# A nanobody against a Hint domain

How does a binder cover exposed aromatic and aliphatic side chains while accommodating the charges among them? That is the problem posed by this site on a Hedgehog/Intein (Hint) domain-containing protein from Rhodobacterales. All structures and binding effects here come from computation, not measurement.

Target: MSDMNMGGLRRAAQVFTPDLGPAGISASARILTARGERRLGELEPGDRLVSRSSGMVRLAGLSRFTCDVIPIALAPHALGNGKPSDLVHVTPAQKLLLRDWRAKLLYGSSAALAPAAALVDNGYITRTPRLKGMEMVTLLFDAPEILYIGMLECAFEPDEAAQAA

Starting nanobody: QVQLVESGGGSVQPGGSLRLSCVVSGYTFSGHPAGWFRQVPGKGLEWVSGIGGQNTMGYYADSVKGRFTISQDNAKNTVYLQMNSLKPEDTAMYYCAADFLKPKGEESKDYWGKGTQVTVSS

Predicted starting complex, target first:
């Protein structure tokens, strides 16, 4: 295990869960860009996106895939006022920034990155079996970034090999 | 109206085991995230373990990883902490906490139990 995968994302979490497959967000979700909100499915490499961590970041690449697992729906306000502003579907592995009581409850910290799977409840954050097979997008960057999808703060991490380079 | 009641504490020798229970009343708990914390008198609260919704993933402080296991029994509205290989350093008051659904637009709030004492000594 490489200590070089030790970026700022580690400081938000003490114990991490097993691999949940690929991270992704519905292609129909809206993301805040330099030109206003746009659908994830409309993005191209080089587009400038608003980043909580960097201010403005260029998209290095993206992957599109069909979700072969049960997606998770986050109802409006599921993670606090305005987060998300509208319904958002993500894969179980998609990391979300927690800055409320949940970070302390689950991870013992004031802030944490959590996979959507850890946040499932029987109300506002739910599994949606009927939506298995929906198109998902994951965004690729040269460094860890946190972006705004309908005010939801979604994390995108480069893999361990990219950080070592 | 919502209450969490911890039980299962007691005195044990080093290397012993205890199973703590936290029963939720006044609300249907099923599937909500929950956690355990502990406190030595005069010290701050220390997070011990958390469990994601629907009993799917457990998280642990480094000091207890491999020795403690968190779980839920949703049919009984109960959260458990199985504590094995107990050490004197584990002596503390143990509290459970849970996140509950709130009306749309409000943030989730935690609820706390009154605690159960665990004492590990020779």
């Amino acid at each position: 295990m490489s200590d070089m995968n030790m970026g700022g994302l580690r400081r938000a979490a003490q114990v991490f869960t097993p691999d949940l497959g690929p991270a992704g967000i519905s292609a129909s979700a809206r993301i805040l860009t330099a030109r206003g909100e746009r659908r994830l499915g409309e993005l191209e490499p080089g587009d400038r996106l608003v980043s909580r961590s960097s201010g403005m970041v260029r998209l290095a690449g993206l992957s599109r895939f069909t979700c072969d697992v049960i997606p998770i729906a986050l109802a409006p306000h599921a993670l606090g006022n305005g987060k998300p502003s509208d319904l958002v579907h993500v894969t179980p592995a998609q990391k979300l920034l927690l800055r409320d009581w949940r970070a302390k409850l689950l991870y013992g910290s004031s802030a944490a990155l959590a996979p959507a799977a850890a946040l499932v409840d029987n109300g506002y954050i739910t599994r949606t079996p009927r939506l298995k097979g929906m198109e998902m997008v994951t965004l690729l960057f040269d460094a860890p970034e946190i972006l705004y999808i309908g005010m939801l703060e979604c994390a995108f991490e480069p893999d361990e090999a990219a950080q070592a380079a | 109206q919502v209450q969490l009641v911890e039980s299962g504490g007691g005195s044990v020798q080093p290397g012993g085991s205890l199973r703590l229970s936290c029963v939720v009343s006044g609300y249907t708990f099923s599937g909500h995230p929950a956690g355990w914390f502990r406190q030595v008198p005069g010290k701050g609260l220390e997070w011990v373990s958390g469990i994601g919704g629907q009993n799917t993933m457990g998280y642990y402080a480094d000091s207890v990883k491999g020795r403690f296991t968190i779980s839920q029994d949703n049919a009984k509205n109960t959260v458990y902490l199985q504590m094995n290989s107990l050490k004197p350093e584990d002596t503390a008051m143990y509290y459970c906490a849970a996140d509950f659904l709130k009306p749309k637009g409000e943030e989730s709030k935690d609820y706390w139990g009154k605690g159960t004492q665990v004492t590990v000594s020779s």

Numbering is sequential along each chain, without an antibody scheme. Every mutation is in the nanobody, and each design is compared with the template, the best design so far.

## The CDR loops

Does tyrosine in place of Leu101, with glutamate in place of Asp110, disrupt association?

Prediction: No, it promotes association, and this becomes the template. In CDR3, Leu101 lay against target Gly123 and Tyr124; tyrosine keeps Tyr124, reaches Asp121 and hydrogen-bonds to Arg102. The longer Glu110 reaches target Trp101. Either could help.

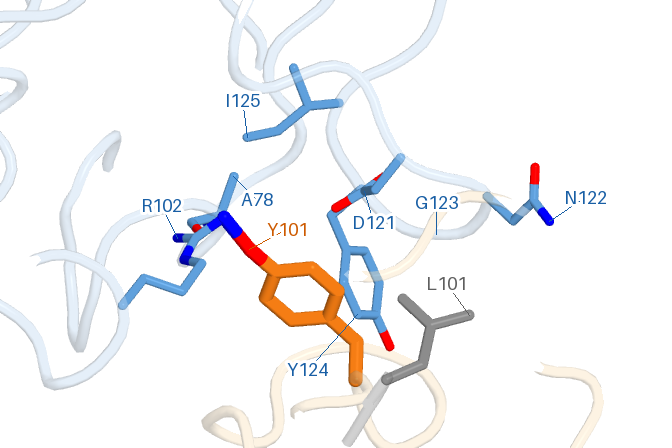
Tyrosine in place of Leu101 near target Arg102 and Tyr124, with old side chain gray, new orange and target blue. Each close-up shows one of several predicted models, with close polar atoms joined by dashes; some don't hold up in repeat predictions, and the text doesn't count them.

Suppose we put arginine in place of Ser30, tyrosine in place of His32 and threonine in place of Ser108. A poorer binder?

Prediction: No, a better one, and our new template. In CDR1, position 30 loses its backbone hydrogen bond to target Asn122, while Tyr32 grazes Asp121. CDR3's Thr108 settles against target Trp101, plausibly helped by its extra methyl.

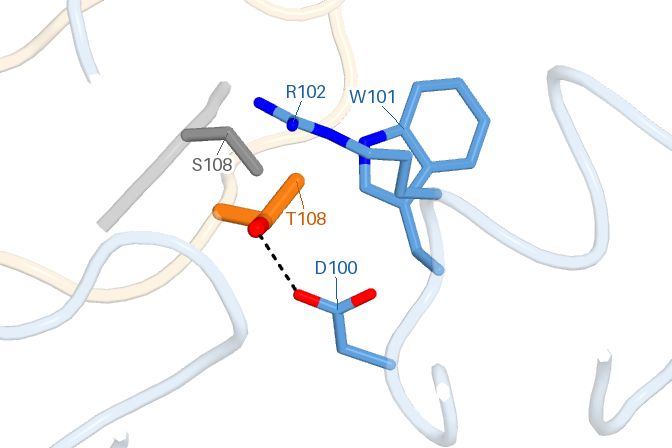
Threonine in place of Ser108, beside target Trp101.

Is serine in place of Thr56, with proline in place of Ala98, a gain or a loss?

Prediction: Seemingly a large loss, with no reliable pose. Thr56 (CDR2) only brushed target Val120, and Ala98 (CDR3) brushed Trp101 and Leu105. Proline may distort the loop's base.

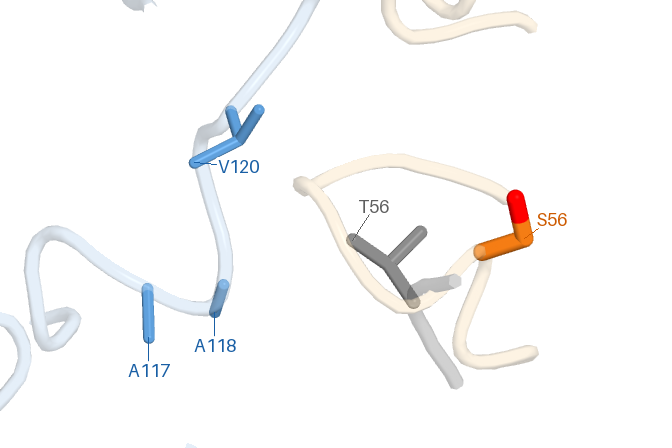
Serine in place of Thr56, overlaid on the template's pose near target Val120.

Does isoleucine in place of Thr56, with glycine in place of Asp99, disrupt association?

Prediction: No, it is essentially unaffected. CDR3's position 99 loosens against target Trp101, but the pose shifts and the binder's Pro33 meets that ring, perhaps compensating.

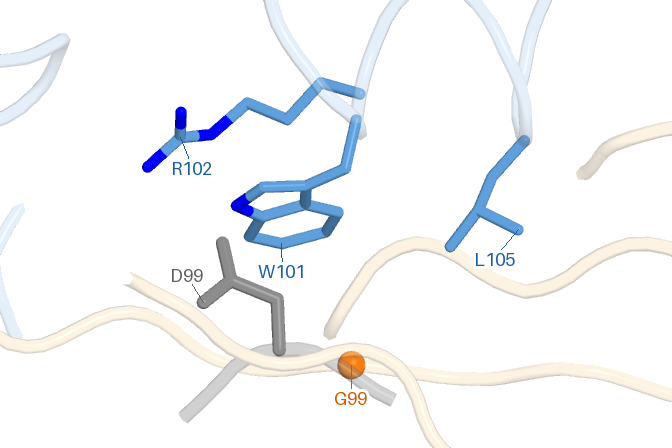
Glycine in place of Asp99, near target Trp101 and Leu105.

## Around the target's Leu105 and Leu106

Suppose we put leucine in place of Gly35, asparagine in place of Tyr59 and serine in place of Ala97. Does binding suffer?

Prediction: Yes, severely, and no dependable pose emerges. Tyr59 (CDR2) rested on target Val15 and Tyr107, and Ala97 (CDR3) on Trp101. Gly35 (CDR1), just touching target Leu105, may have no room for a side chain.

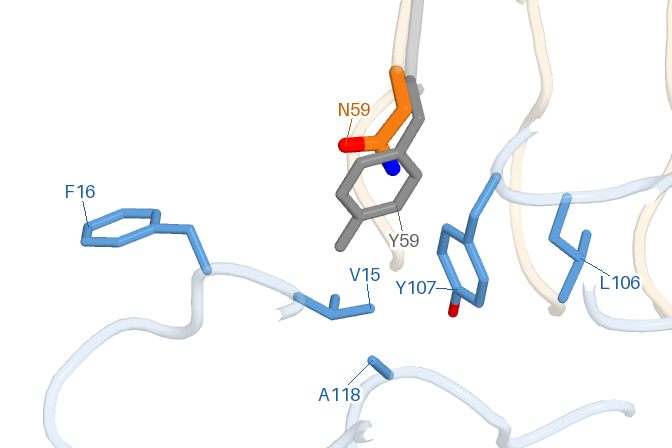
Asparagine in place of Tyr59, overlaid on the template's pose near target Val15 and Tyr107.

What of arginine in place of Gly35, alanine in place of Gly50 and isoleucine in place of Tyr59: gain or loss?

Prediction: Apparently a large loss, again without a trustworthy pose. Both glycines bordered target Leu105, so crowding is plausible, though Tyr59's ring disappears too.

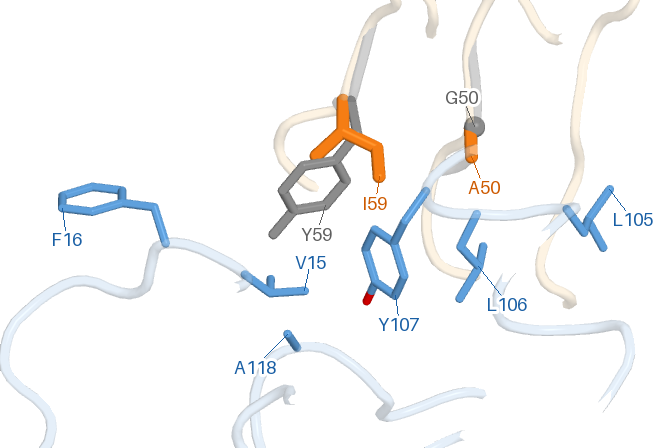
Isoleucine in place of Tyr59 and alanine in place of Gly50, overlaid on the template's pose near target Leu105 and Tyr107.

Do asparagine in place of Gly31, lysine in place of Gly52 and glutamate in place of Tyr101 disrupt association?

Prediction: Yes. Asn31 (CDR1) and Lys52 (CDR2) gain hydrogen bonds to the target's backbone, but Glu101 brings negative charge near target Asp121. Repulsion may outweigh those gains.

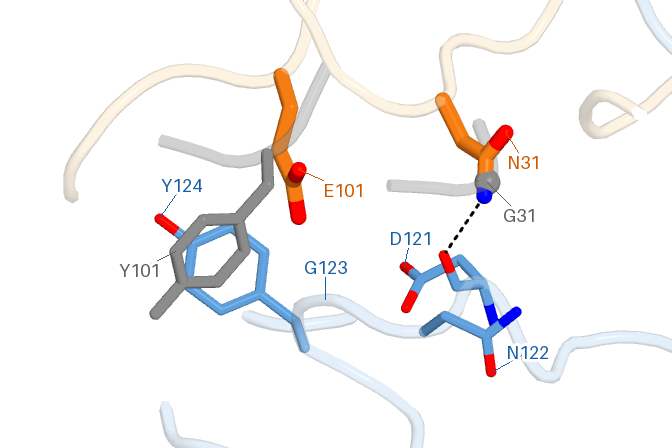
Glutamate in place of Tyr101 and asparagine in place of Gly31, near target Asp121.

Suppose we have glycine in place of Pro33, leucine in place of Gly52 and alanine in place of Asp99. A poorer binder?

Prediction: No, a better one, which becomes the template. Position 33 gives up packing on target Arg102 and Leu106, but Leu52 now spans Trp101, Leu106 and Leu119, probably burying nonpolar surface that glycine could not. Ala99 stays against target Trp101, and the binder's Glu110 forms a salt bridge with target Lys104. The credit cannot be divided.

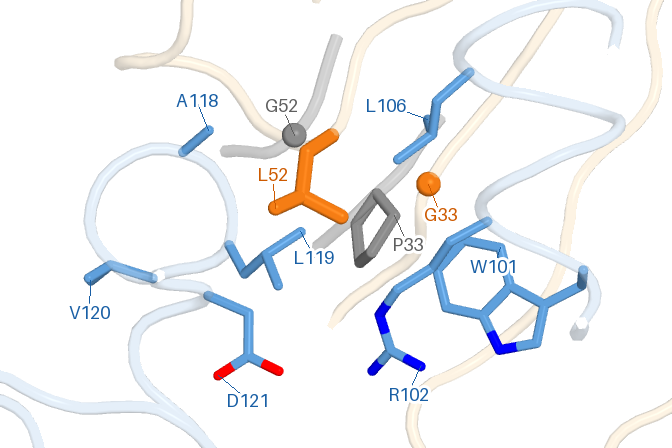
Leucine in place of Gly52 and glycine in place of Pro33, near target Trp101, Leu106 and Leu119.

Is threonine in place of Ala34, with serine in place of Gly105, a gain or a loss?

Prediction: Seemingly a loss. Thr34 (CDR1) still grazes target Leu105, while Ser105 (CDR3) loses glycine's light touch on His77 and Asn81. The pose shifts, drawing framework Phe37 off target Lys104 and Tyr59 off Val15, which may explain it.

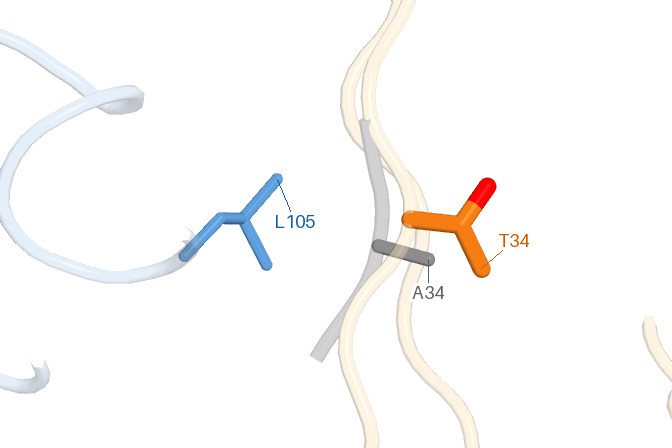
Threonine in place of Ala34, beside target Leu105.

Do isoleucine in place of Leu52, aspartate in place of Tyr59 and tyrosine in place of Ala97 disrupt association?

Prediction: No, it is about unchanged. In a shifted pose, Ile52 keeps leucine's partners and Tyr97 adds target Lys104. Asp59 loses target Val15 but hydrogen-bonds to Leu106, backbone to backbone. Tyr59 is therefore replaceable, at least in this company.

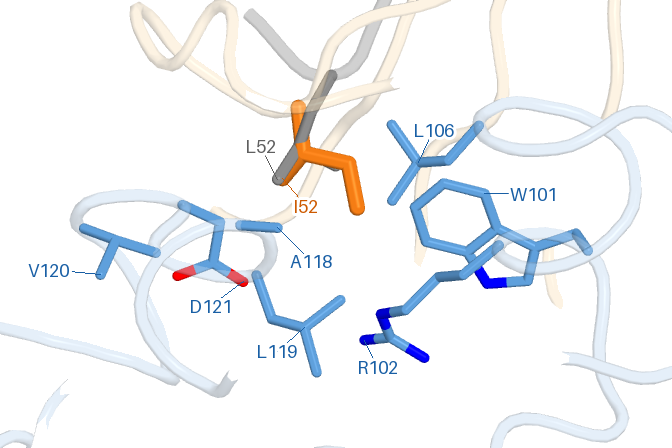
Isoleucine in place of Leu52, near target Trp101, Leu106 and Leu119.

## Around the target's Trp101 and Tyr124

Suppose we put isoleucine in place of Arg30, arginine in place of Lys104 and aspartate in place of Thr108. Is binding poorer?

Prediction: No, about as good. Arg104 (CDR3) loses target His77, and Asp108 leaves Trp101 to sit near the target's like-charged Asp100. The binder's Tyr101 picks up His77 and Ala78, possibly offsetting this.

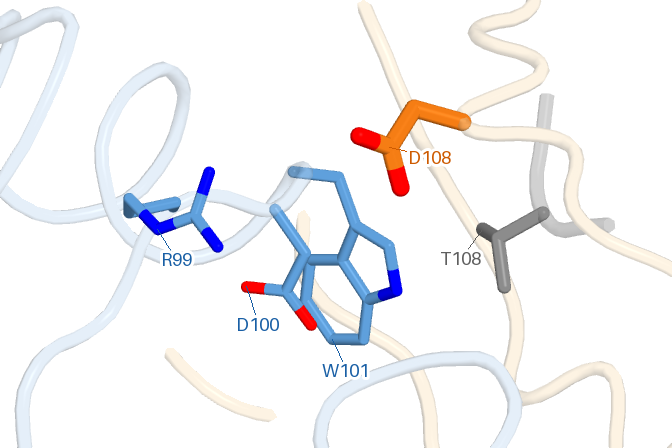
Aspartate in place of Thr108 near target Asp100 and Trp101, with the template overlaid on the new pose.

Is leucine in place of Phe100, with serine in place of Gly105, a gain or a loss?

Prediction: A loss, it seems. Neither new CDR3 residue holds the target, yet Tyr101 trades target Asp121 and Tyr124 for backbone hydrogen bonds to His77 and Gly80. It gained those bonds with Ser105 before, suggesting that glycine shapes this loop.

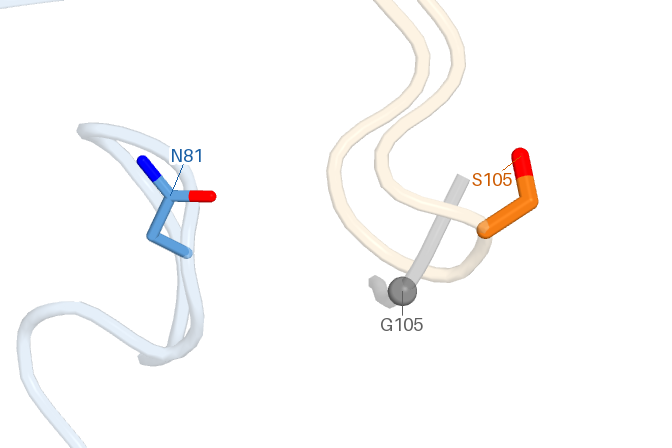
Serine in place of Gly105, near target Asn81.

Do phenylalanine in place of Leu52, alanine in place of Tyr59 and serine in place of Glu110 disrupt association?

Prediction: Yes, greatly. Phe52 keeps leucine's partners and adds more, but Ala59 loses target Val15, and Ser110 abandons both Leu105 and the Lys104 salt bridge. Those losses are plausible causes.

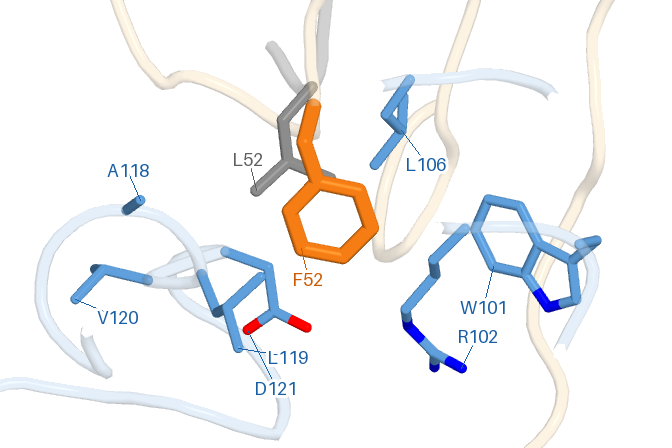
Phenylalanine in place of Leu52, near target Trp101, Leu106 and Leu119.

Suppose we have asparagine in place of Ala99, phenylalanine in place of Tyr101 and phenylalanine in place of Thr108. A poorer binder?

Prediction: Yes, poorer. All three still lie against target Trp101, and Phe101 retains Asp121 and Tyr124. The contacts leave this unexplained.

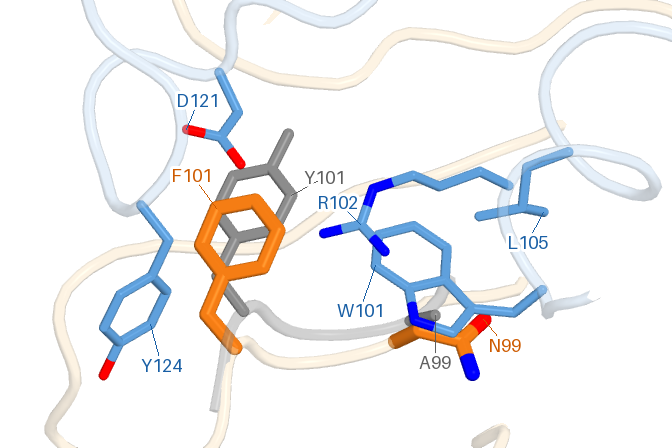
Phenylalanine in place of Tyr101 and asparagine in place of Ala99, near target Trp101 and Tyr124.

Take tyrosine in place of Arg30, phenylalanine in place of Leu52 and phenylalanine in place of Tyr101. Gain or loss?

Prediction: Seemingly a loss. Position 30 remains uninvolved, Phe52 adds target Asp121, and Phe101 leaves target Trp101. Both Phe101 designs fall behind, so tyrosine's hydroxyl may matter, although neither isolates it.

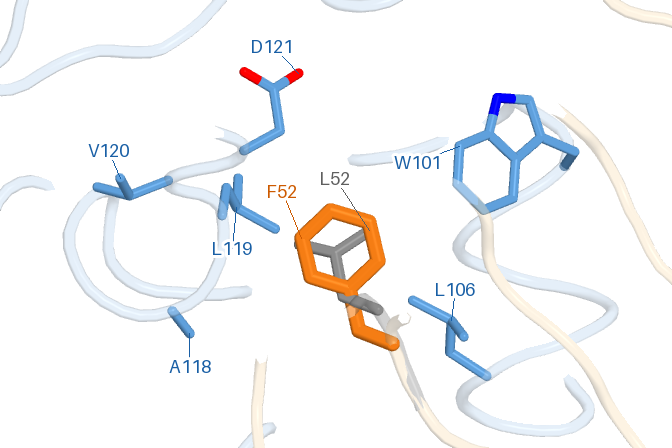
Phenylalanine in place of Leu52, near target Leu106 and Asp121.

## Across the target's helical face

Do arginine in place of Gly33, phenylalanine in place of Tyr59 and serine in place of Pro103 disrupt association?

Prediction: Yes, greatly. Arg33 gains a salt bridge with target Asp121, Phe59 trades Val15 for Ala118, and CDR3's Ser103 still grazes Tyr124. But the pose shifts, and the binder's Leu52 and Tyr101 both leave target Trp101, perhaps displaced by arginine's bulk.

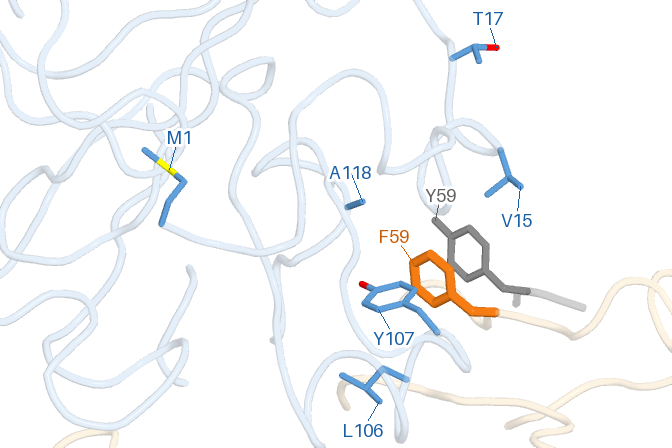
Phenylalanine in place of Tyr59, near target Tyr107 and Ala118.

Suppose we put valine in place of Ala34, leucine in place of Pro103 and tyrosine in place of Glu110. Is binding poorer?

Prediction: Yes. Val34 and Leu103 contribute little contact. Tyr110 covers target Trp101, Lys104 and Leu105 in a shifted pose, but cannot form the salt bridge, so charge may matter more than area here.

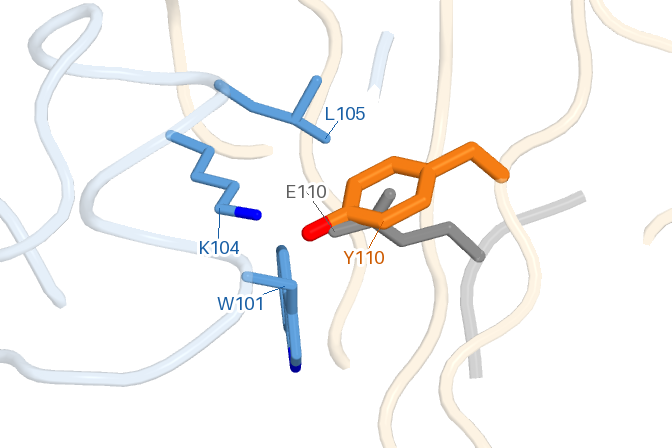
Tyrosine in place of Glu110, near target Lys104 and Leu105.

Is isoleucine in place of Gly50, with isoleucine in place of Ala99, a gain or a loss?

Prediction: Apparently a large loss. Ile50 (CDR2) presses on target Leu105 and Leu106, and Ile99 adds Met6. The pose shifts, framework Phe37 losing target Lys104 and Leu105, and Trp47 losing Leu106. The added bulk probably wedges the framework away.

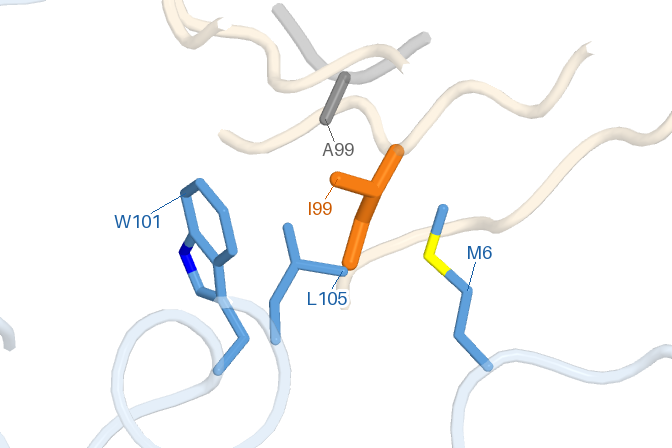
Isoleucine in place of Ala99, near target Met6 and Trp101.

## What this target wants

The best design is the template that introduced Leu52. It carries Arg30, Tyr32, Gly33, Leu52, Ala99, Tyr101, Thr108 and Glu110, and is predicted to bind far better than the starting nanobody, with a confidently modelled interface.

Final nanobody: QVQLVESGGGSVQPGGSLRLSCVVSGYTFRGYGAGWFRQVPGKGLEWVSGILGQNTMGYYADSVKGRFTISQDNAKNTVYLQMNSLKPEDTAMYYCAAAFYKPKGEETKEYWGKGTQVTVSS

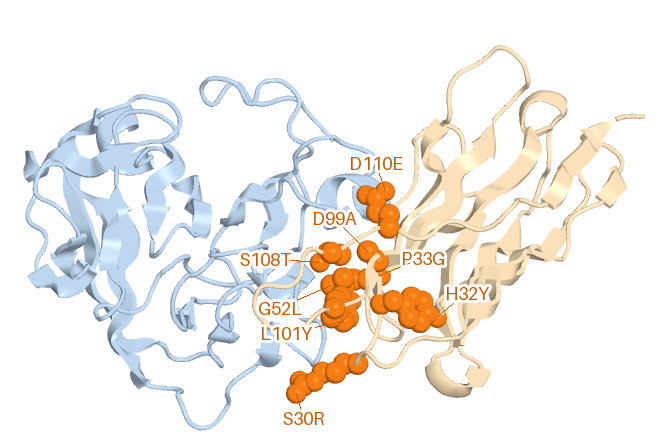
The final complex, with target pale blue, binder pale orange and mutated side chains as orange spheres.

The predictions favor covering the target's Trp101-to-Tyr107 stretch with framework aromatics Phe37 and Trp47, an aliphatic residue at 52 and small Ala99. They favor tyrosine at 101 against target Asp121 and Tyr124, and glutamate at 110 opposite target Lys104. The binder's Tyr59 and Thr108 add packing but appear replaceable.

They disfavor enlarging the binder's Ala34 or its glycines at 33, 35, 50 and 105, and placing proline at 98, phenylalanine at 52 or 101, or an acid at 101. Since mutations always come in groups, each preference remains an inference.